# Side-chain changes in a nanobody against Arabidopsis CRRSP14

The starting design was a 124-residue nanobody (VHH) modelled against a mostly helical face of putative cysteine-rich repeat secretory protein 14 (CRRSP14) from Arabidopsis thaliana. All structures and binding changes here were computed, not measured.

Target sequence: LNMNNPYLYHKCSANQGEYKLGSLYKKSLDSGIQQLSKDNEVFRGGFVYMDHTDPNGTLRVYITFQCRGDIYGSHCRSCFATARAELFKRCPRDKAAIIWYDQCFLEFSSISTGGKINYDDNICIDTARARPNAKTHTGDDSVLEFLRLFENLTNIAVTKRNNFVKDVEKPALYAAGEKRFGNKKIYVMVQCTHDLTPRACVECVNHNVRQFQDCYEDKPVGLKKGARVLGRSCNFRFERYPFVNAKTSPNYLKF

Starting nanobody: QVQLQESGGGLVQAGGSLRLSCTTSGFTFSYYAFSWFRQAPGEEREFVGAISWGGINTDYADSVKGRFTISRDNAKNTFYLQMNSLKTEDTAVYYCAADRSYYMWYESSRYDYWGQGTQVTVSS

In silico complex, binder last:
């Protein structure tokens, strides 16, 4: 298994303001992050949304952390440690910030976000190159097969429980799979934050896929060598090479 | 020009059945999400059910689950809503809606294309 976990993107949210060194907000944020770091259930399950408050209950900080659906245990904890260190370096005084790594993301906010879709900051990342739609002439059948694979994966994500976790009936809100097109393969993943309902996850992923289509000029050439769309509540990715561990991906689909 | 037209509405006795049709034309893209919505007097438009572009996935509002079924006939460019075990609470104007999406939407504001509606009245 490849331990590579590259940085993808971050955002310091100016619209929630800044905190001062030594402030109660900073103390509450540090305490909440520290509490999260000690919670082994977070890294076993790969998700937490928490609100953390000062001793007087006057300030609230909201923290979200999620590992990619195939990443558990020590790999998930390692990604958290990296994300924690870099998020504070990059956003040292913002009341709200998020950082995405290949294997996880970490977010904090002064405003409650649990259970709600956040449509802010859908970021398109073209794995192959920055140039949109370079002369890749995949026919209409390739676009339709791509969308059919996403349709199947979305259904799996919102209807199938995580088959690696006992006593949890909630759908995994994650699915990954692969499909052969001629003599090539495409590899796909979708994931929602686990605090969403299945229907909210559908809304988020559907919106996220529509944003991907808008990132490219020509509809037929939108399927280049690989891409991903990062959102605060869901993301998807496709590549011409494997990028998740199929053996640890719940409900992995081969076509 | 994209057009949707509902038909099949009418008056029906409680416990009865009714089948609505939505004929579609003018789509210039290969895929679209499709849904039925309804609106009772004085209420907001409410999700009834949806069928994915591929036709393999459906979802329904809890109030109609088990009683209503969505299907499609691609040869006729028509979507259907089969309504069984009708209740007086099902009385509403029923709308079909479509949007360019690979799956389905639950919020009516997501759909760009709408029919004019057909009245369904369920008497006791």
């Amino acid at each position: 298994l490849n331990m590579n976990n590259p940085y993808l993107y971050h955002k310091c949210s100016a619209n929630q303001g800044e905190y001062k060194l030594g402030s109660l907000y900073k103390k509450s944020l540090d305490s909440g992050i520290q509490q999260l770091s000690k919670d082994n259930e977070v890294f076993r399950g790969g998700f937490v949304y928490m609100d953390h408050t000062d001793p007087n209950g006057t300030l609230r900080v909201y923290i979200t952390f999620q590992c990619r659906g195939d990443i558990y245990g020590s790999h998930c904890r390692s990604c958290f440690a990296t994300a924690r260190a870099e998020l504070f370096k990059r956003c040292p005084r913002d009341k709200a910030a998020i950082i995405w790594y290949d294997q996880c993301f970490l977010e904090f906010s002064s405003i409650s976000t649990g259970g709600k879709i956040n449509y802010d900051d859908n970021i398109c990342i073209d794995t192959a190159r920055a140039r949109p739609n370079a002369k890749t002439h995949t026919g209409d059948d390739s676009v339709l097969e791509f969308l059919r694979l996403f349709e199947n994966l979305t259904n799996i994500a919102v209807t199938k429980r995580n088959n690696f976790v006992k006593d949890v009936e909630k759908p995994a809100l994650y699915a990954a799979g692969e499909k052969r097109f001629g003599n090539k393969k495409i590899y796909v993943m979708v994931q929602c934050t686990h605090d969403l309902t299945p229907r909210a996850c559908v809304e988020c992923v559907n919106h996220n896929v529509r944003q991907f289509q808008d990132c490219y000029e020509d509809k037929p050439v939108g399927l280049k060598k690989g891409a991903r769309v990062l959102g605060r509540s869901c993301n998807f990715r496709f590549e011409r090479y494997p990028f998740v561990n199929a053996k640890t991906s719940p409900n992995y689909l081969k076509f | 020009q994209v057009q949707l037209q509902e038909s099949g509405g009418g008056l029906v006795q409680a416990g009865g059945s009714l089948r609505l049709s939505c004929t579609t034309s003018g789509f210039t893209f290969s895929y679209y999400a499709f849904s039925w919505f309804r609106q009772a007097p004085g209420e907001e438009r409410e999700f009834v059910g949806a069928i994915s572009w591929g036709g393999i996935n459906t979802d329904y509002a809890d109030s109609v689950k088990g009683r209503f079924t969505i299907s499609r006939d691609n040869a006729k460019n028509t979507f259907y809503l089969q309504m069984n075990s009708l209740k007086t609470e099902d009385t509403a104007v029923y709308y079909c809606a479509a949007d360019r999406s690979y799956y389905m939407w639950y919020e009516s504001s997501r759909y760009d294309y709408w029919g004019q509606g057909t009245q369904v009245t369920v008497s006791s």

Numbering runs sequentially along each chain and follows no antibody scheme. The binder's CDR2 loop gathered around target Glu151, while Tyr31 of CDR1 lay against target Leu144 and Leu147. CDR3 reached from the helix carrying Glu151 to a second helical stretch, target Arg199 to Arg210. Each variant was made from, and compared with, the best design so far, called the working design.

## Tyrosine 103 to histidine

Binder Tyr103, in CDR3, rested against target Glu151, Thr154 and Val202. Predicted binding by the histidine variant trailed far behind that of the working design. No reliable pose emerged, but a smaller, more polar ring may be unable to bridge the two helices.

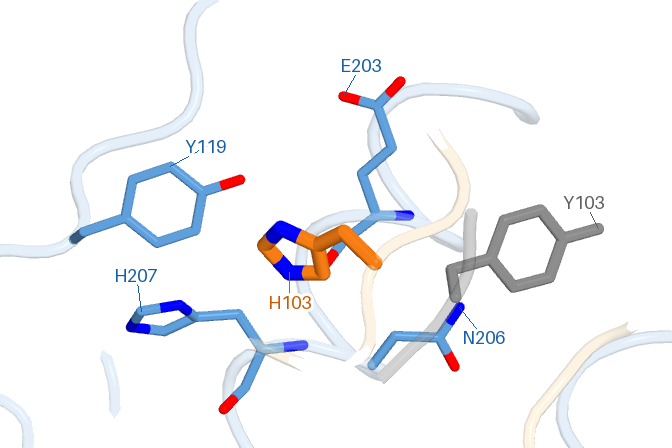
Tyrosine 103 to histidine, with the old binder laid onto the new pose, showing the old side chain in gray, the new one in orange, and target Tyr119, Glu203, Asn206 and His207 in blue. Only one of the repeated predictions is pictured each time, with dashes for its possible hydrogen bonds; a bond that most other predictions lack is treated as absent in the text.

## Methionine 104 to leucine

The backbone of binder Met104, also in CDR3, hydrogen-bonded to target Asn206. With leucine there, affinity was expected to fall sharply. The binder could not be placed with confidence. Leucine offers the same backbone groups, so the shape of its branched side chain may have suited the loop poorly.

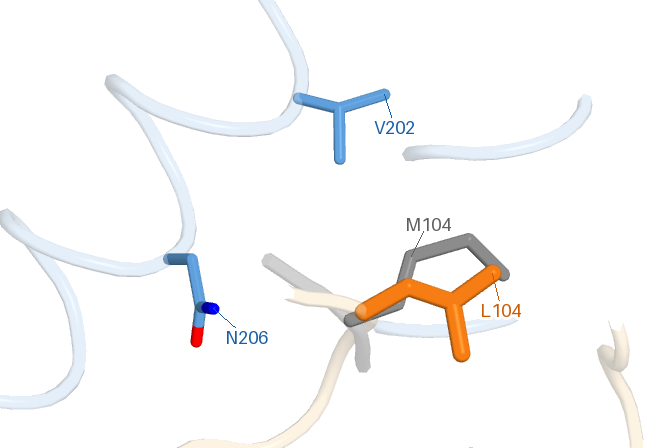
Methionine 104 to leucine, beside target Val202 and Asn206.

## Serine 52 to threonine

Binder Ser52, in CDR2, sat against target Glu151 and hydrogen-bonded to it. The modelling suggested that threonine loosened binding greatly, and it left the pose uncertain. Threonine keeps the hydroxyl, so the likely problem was a lack of room for its extra methyl group.

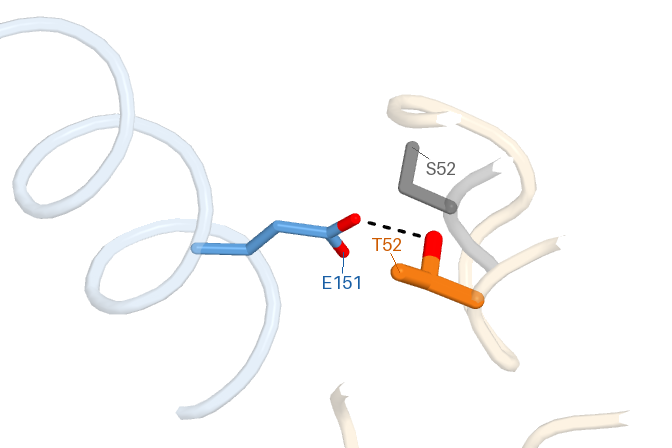
Serine 52 to threonine, beside target Glu151.

## Methionine 104 to phenylalanine

This mutation put an aromatic ring in place of binder Met104, whose contact was the backbone hydrogen bond to target Asn206. The variant's predicted binding surpassed that of the working design, and Phe104 was carried forward.

The backbone bond was unchanged, so the contacts do not explain the gain. A flat, rigid ring might support CDR3 better than flexible methionine or branched leucine.

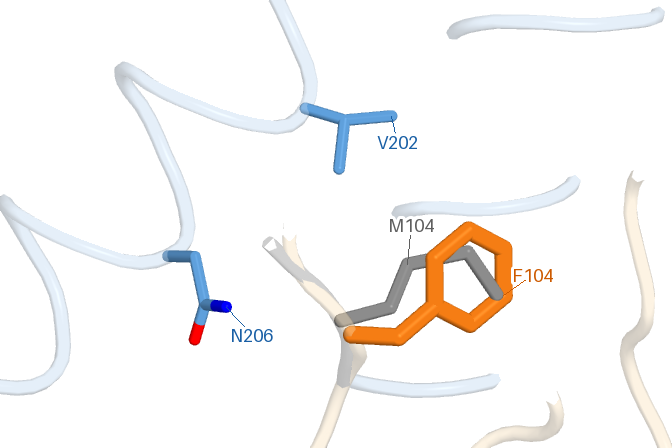
Methionine 104 to phenylalanine, with target Val202 and Asn206.

## Isoleucine 56 to methionine

Binder Ile56, in CDR2, leaned on target Glu151. With methionine, affinity was expected to stay about the same, so the working design kept isoleucine.

Met56 touched the same glutamate, suggesting that one hydrophobic side chain served about as well as another in this polar spot. Binder Phe29 gained contact with target His137 and Gly139, and binder Tyr31 hydrogen-bonded to the backbone of target Thr138, without evident benefit.

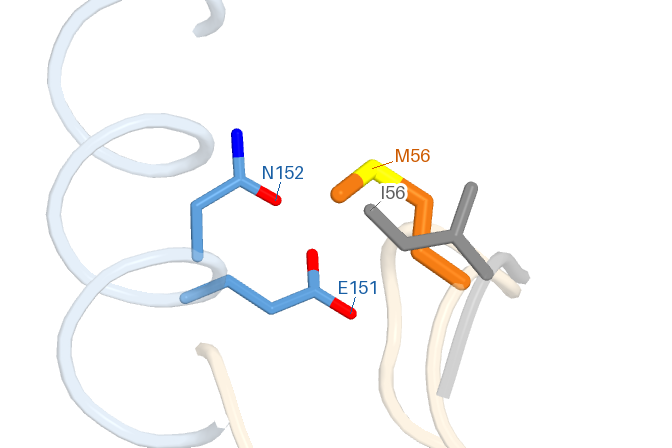
Isoleucine 56 to methionine, near target Glu151 and Asn152.

## Tyrosine 102 to valine

Binder Tyr102, in CDR3, nestled among target Phe150, Glu151, Asn206 and Val209 and hydrogen-bonded to Thr154. The calculation pointed to much looser binding with valine and gave no trustworthy pose. Valine is short and has no hydroxyl, so it probably could neither fill the space between the helices nor replace the hydrogen bond.

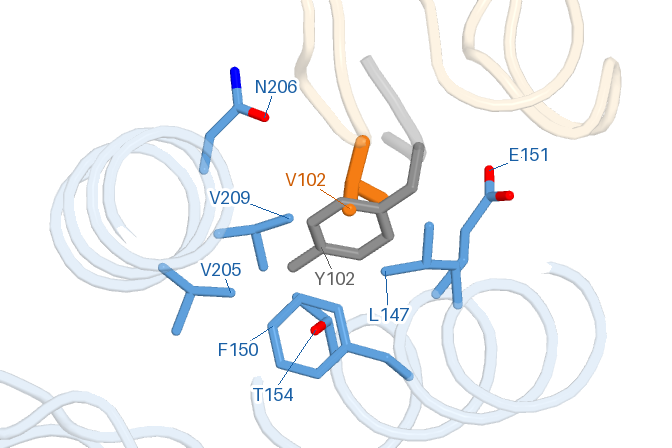
Tyrosine 102 to valine, among target Leu147, Phe150, Glu151, Thr154, Val205, Asn206 and Val209.

## Isoleucine 56 to glutamate

Here an acidic side chain replaced binder Ile56, which lay against target Glu151. Computed binding exceeded that of the working design, and Glu56 was kept alongside Phe104.

The glutamate only grazed target Glu151 and Asn152, which does not account for the improvement. It may have suited these polar surroundings, with target Arg148 nearby, better than isoleucine or methionine did.

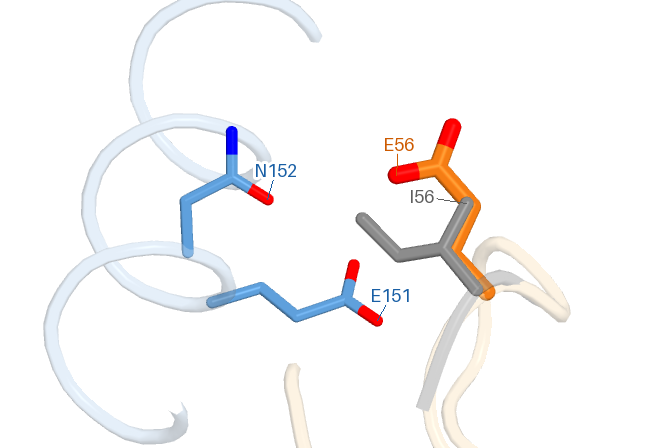
Isoleucine 56 to glutamate, near target Glu151 and Asn152.

## Tryptophan 53 to methionine

Binder Trp53, in CDR2, covered target Leu144, Leu147 and Arg148. With methionine, predicted affinity probably decreased, and tryptophan stayed.

Met53 merely brushed target Leu147, Arg148 and Glu151, suggesting that a thin chain covers this patch less well than a broad ring. Elsewhere, binder Tyr31 met target Leu144, binder Phe47 met target Arg199, and binder Glu56 formed a salt bridge with target Arg148. However, binder Arg100 and Ser101 lost their respective hydrogen bonds to target Arg210 and Asn206, and binder Arg110 lost its salt bridge to target Glu203.

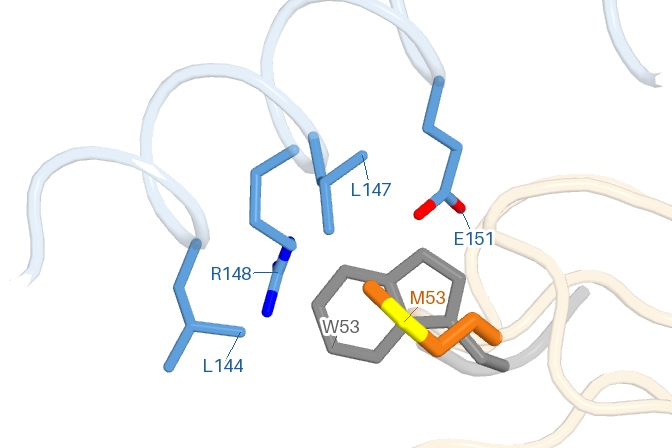
Tryptophan 53 to methionine, with target Leu144, Leu147, Arg148 and Glu151.

## Tyrosine 106 to glutamate

Binder Tyr106, in CDR3, lay across target Arg199, Val202 and Glu203, with its backbone hydrogen-bonded to Glu203. The modelling indicated that glutamate weakened binding severely, and no dependable pose was found. Plausibly, the mutation both removed a broad packing surface and brought a negative charge too near target Glu203.

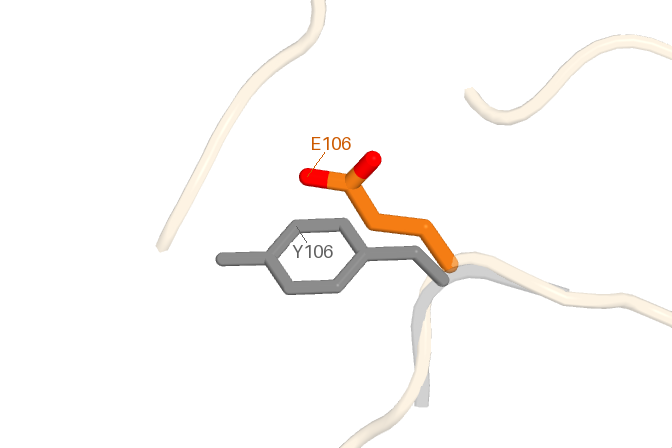
Tyrosine 106 to glutamate, with the old binder laid onto the new pose and no target residues drawn.

## Glycine 54 to serine

In the working design, binder Gly54 of CDR2 made only glancing contact with target Glu151. Predicted binding by the serine variant far surpassed that of the working design, so Ser54 joined Glu56 and Phe104.

Ser54 hydrogen-bonded to target Glu151. Binder Glu56 gained a salt bridge to target Arg148, binder Tyr31 reached target Leu144, and binder Tyr102 traded packing against target Leu147 for Thr154. A small hydroxyl group is a good partner for a carboxylate, and the new bond may have helped seat the whole loop.

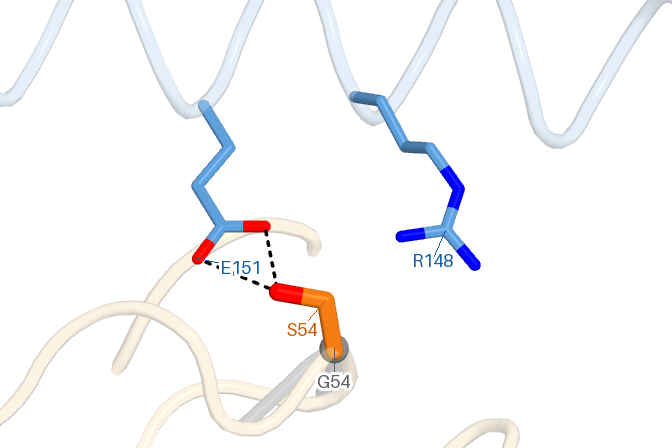
Glycine 54 to serine, beside target Arg148 and Glu151.

## Aspartate 59 to tryptophan

Binder Asp59, in CDR2, formed a salt bridge with target Arg199. With tryptophan, affinity was expected to drop steeply. The pose was too uncertain to interpret, but losing the charge pair while adding a bulky ring is a likely explanation.

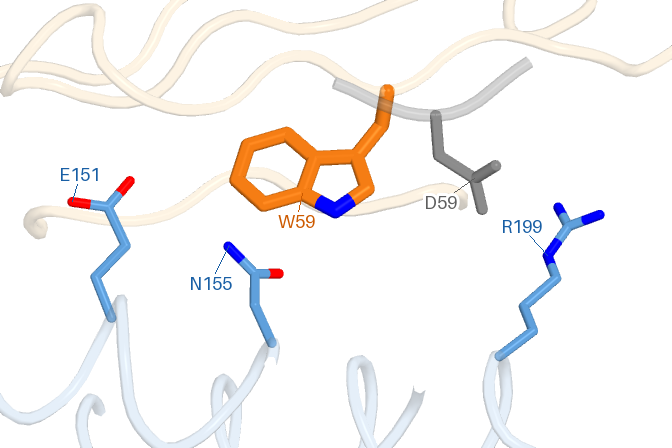
Aspartate 59 to tryptophan, with target Glu151, Asn155 and Arg199.

## Serine 52 to arginine

Binder Ser52 still hydrogen-bonded to target Glu151, and this mutation placed a positive charge there. The computed result was far looser binding, with no convincing placement of the binder. Taken with threonine, this suggests a cramped site where small size matters more than complementary charge.

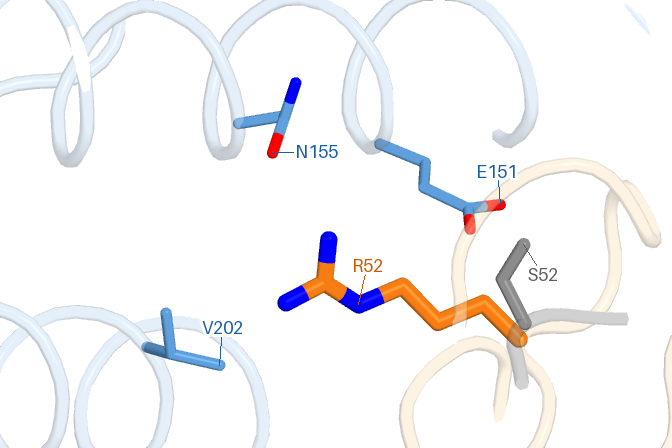
Serine 52 to arginine, with target Glu151, Asn155 and Val202.

## Tyrosine 103 to asparagine

Binder Tyr103 now touched target Glu151, Thr154, Asn155 and Val202 and hydrogen-bonded to Asn155. The asparagine variant fell far short of the working design in predicted binding.

Asn103 made only a backbone hydrogen bond to target Asn206. Binder Tyr102 exchanged packing against target Thr154 for Leu147 and Val205, and binder Arg110 settled against target Tyr119. Binder Glu56 and Ser101 lost their respective links to target Arg148 and Asn206. As with histidine, a smaller polar residue apparently could not replace the tyrosine ring.

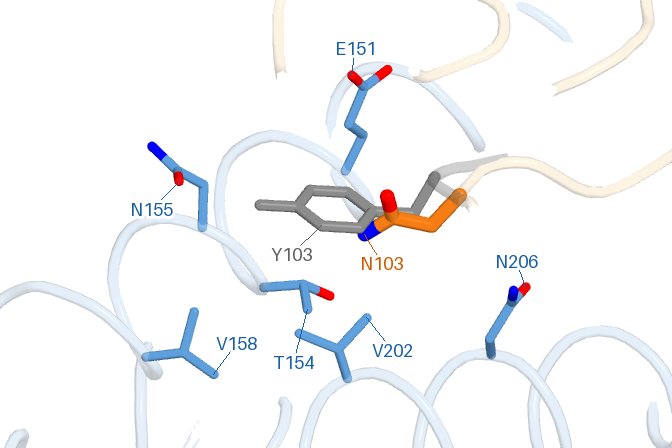
Tyrosine 103 to asparagine, among target Glu151, Thr154, Asn155, Val158, Val202 and Asn206.

## Phenylalanine 104 to tyrosine

This mutation added a hydroxyl to binder Phe104, whose backbone hydrogen-bonded to target Asn206. Affinity was predicted to decrease greatly, and phenylalanine stayed.

The backbone bond survived, and binder Tyr102 gained contact with target Leu147, Arg210 and Gln213. Binder Tyr31, Glu56 and Ser101 lost their respective interactions with target Leu144, Arg148 and Asn206. The contact at position 104 does not explain the loss, but the hydroxyl may have been poorly accommodated and shifted the loops.

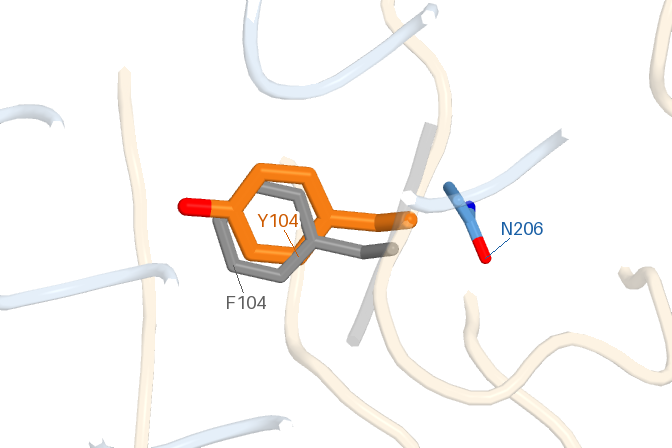
Phenylalanine 104 to tyrosine, beside target Asn206.

## The resulting design and what CRRSP14 favors

The best design of the series combined glycine 54 to serine, isoleucine 56 to glutamate and methionine 104 to phenylalanine. Its predicted binding was far better than that of the starting design, and its interface was modelled with confidence.

Final nanobody: QVQLQESGGGLVQAGGSLRLSCTTSGFTFSYYAFSWFRQAPGEEREFVGAISWSGENTDYADSVKGRFTISRDNAKNTFYLQMNSLKTEDTAVYYCAADRSYYFWYESSRYDYWGQGTQVTVSS

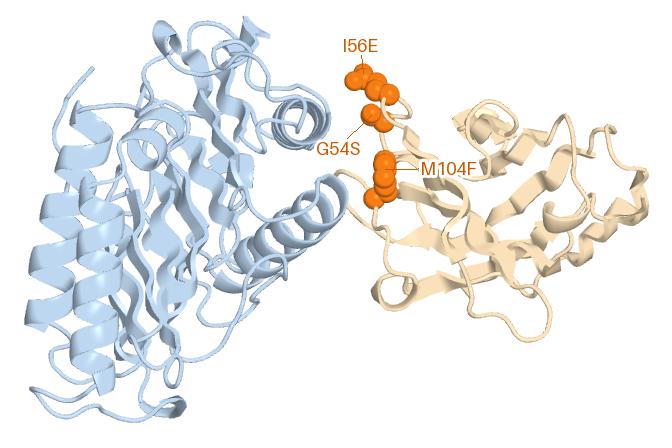
The whole final complex, with the target in pale blue, the binder in pale orange and the side chains that differ from the start as orange spheres.

In the binder's CDR2, the predictions favored small hydrogen-bonding serines at 52 and 54, both facing target Glu151. They also favored acidic residues at 56 and 59, paired with target Arg148 and Arg199, and probably a broad tryptophan at 53 over target Leu144 and Leu147. In CDR3, they favored tyrosines at 102, 103 and 106 across the helices, with phenylalanine at 104. Binder Asn57, Asp99, Trp105 and Arg110 also contacted the target but were never varied.

The predictions argued against enlarging binder Ser52, replacing Asp59 with a bulky neutral ring, or trading those CDR3 tyrosines for smaller or charged residues. They also disfavored leucine and tyrosine at 104, where even conservative-looking mutations were costly.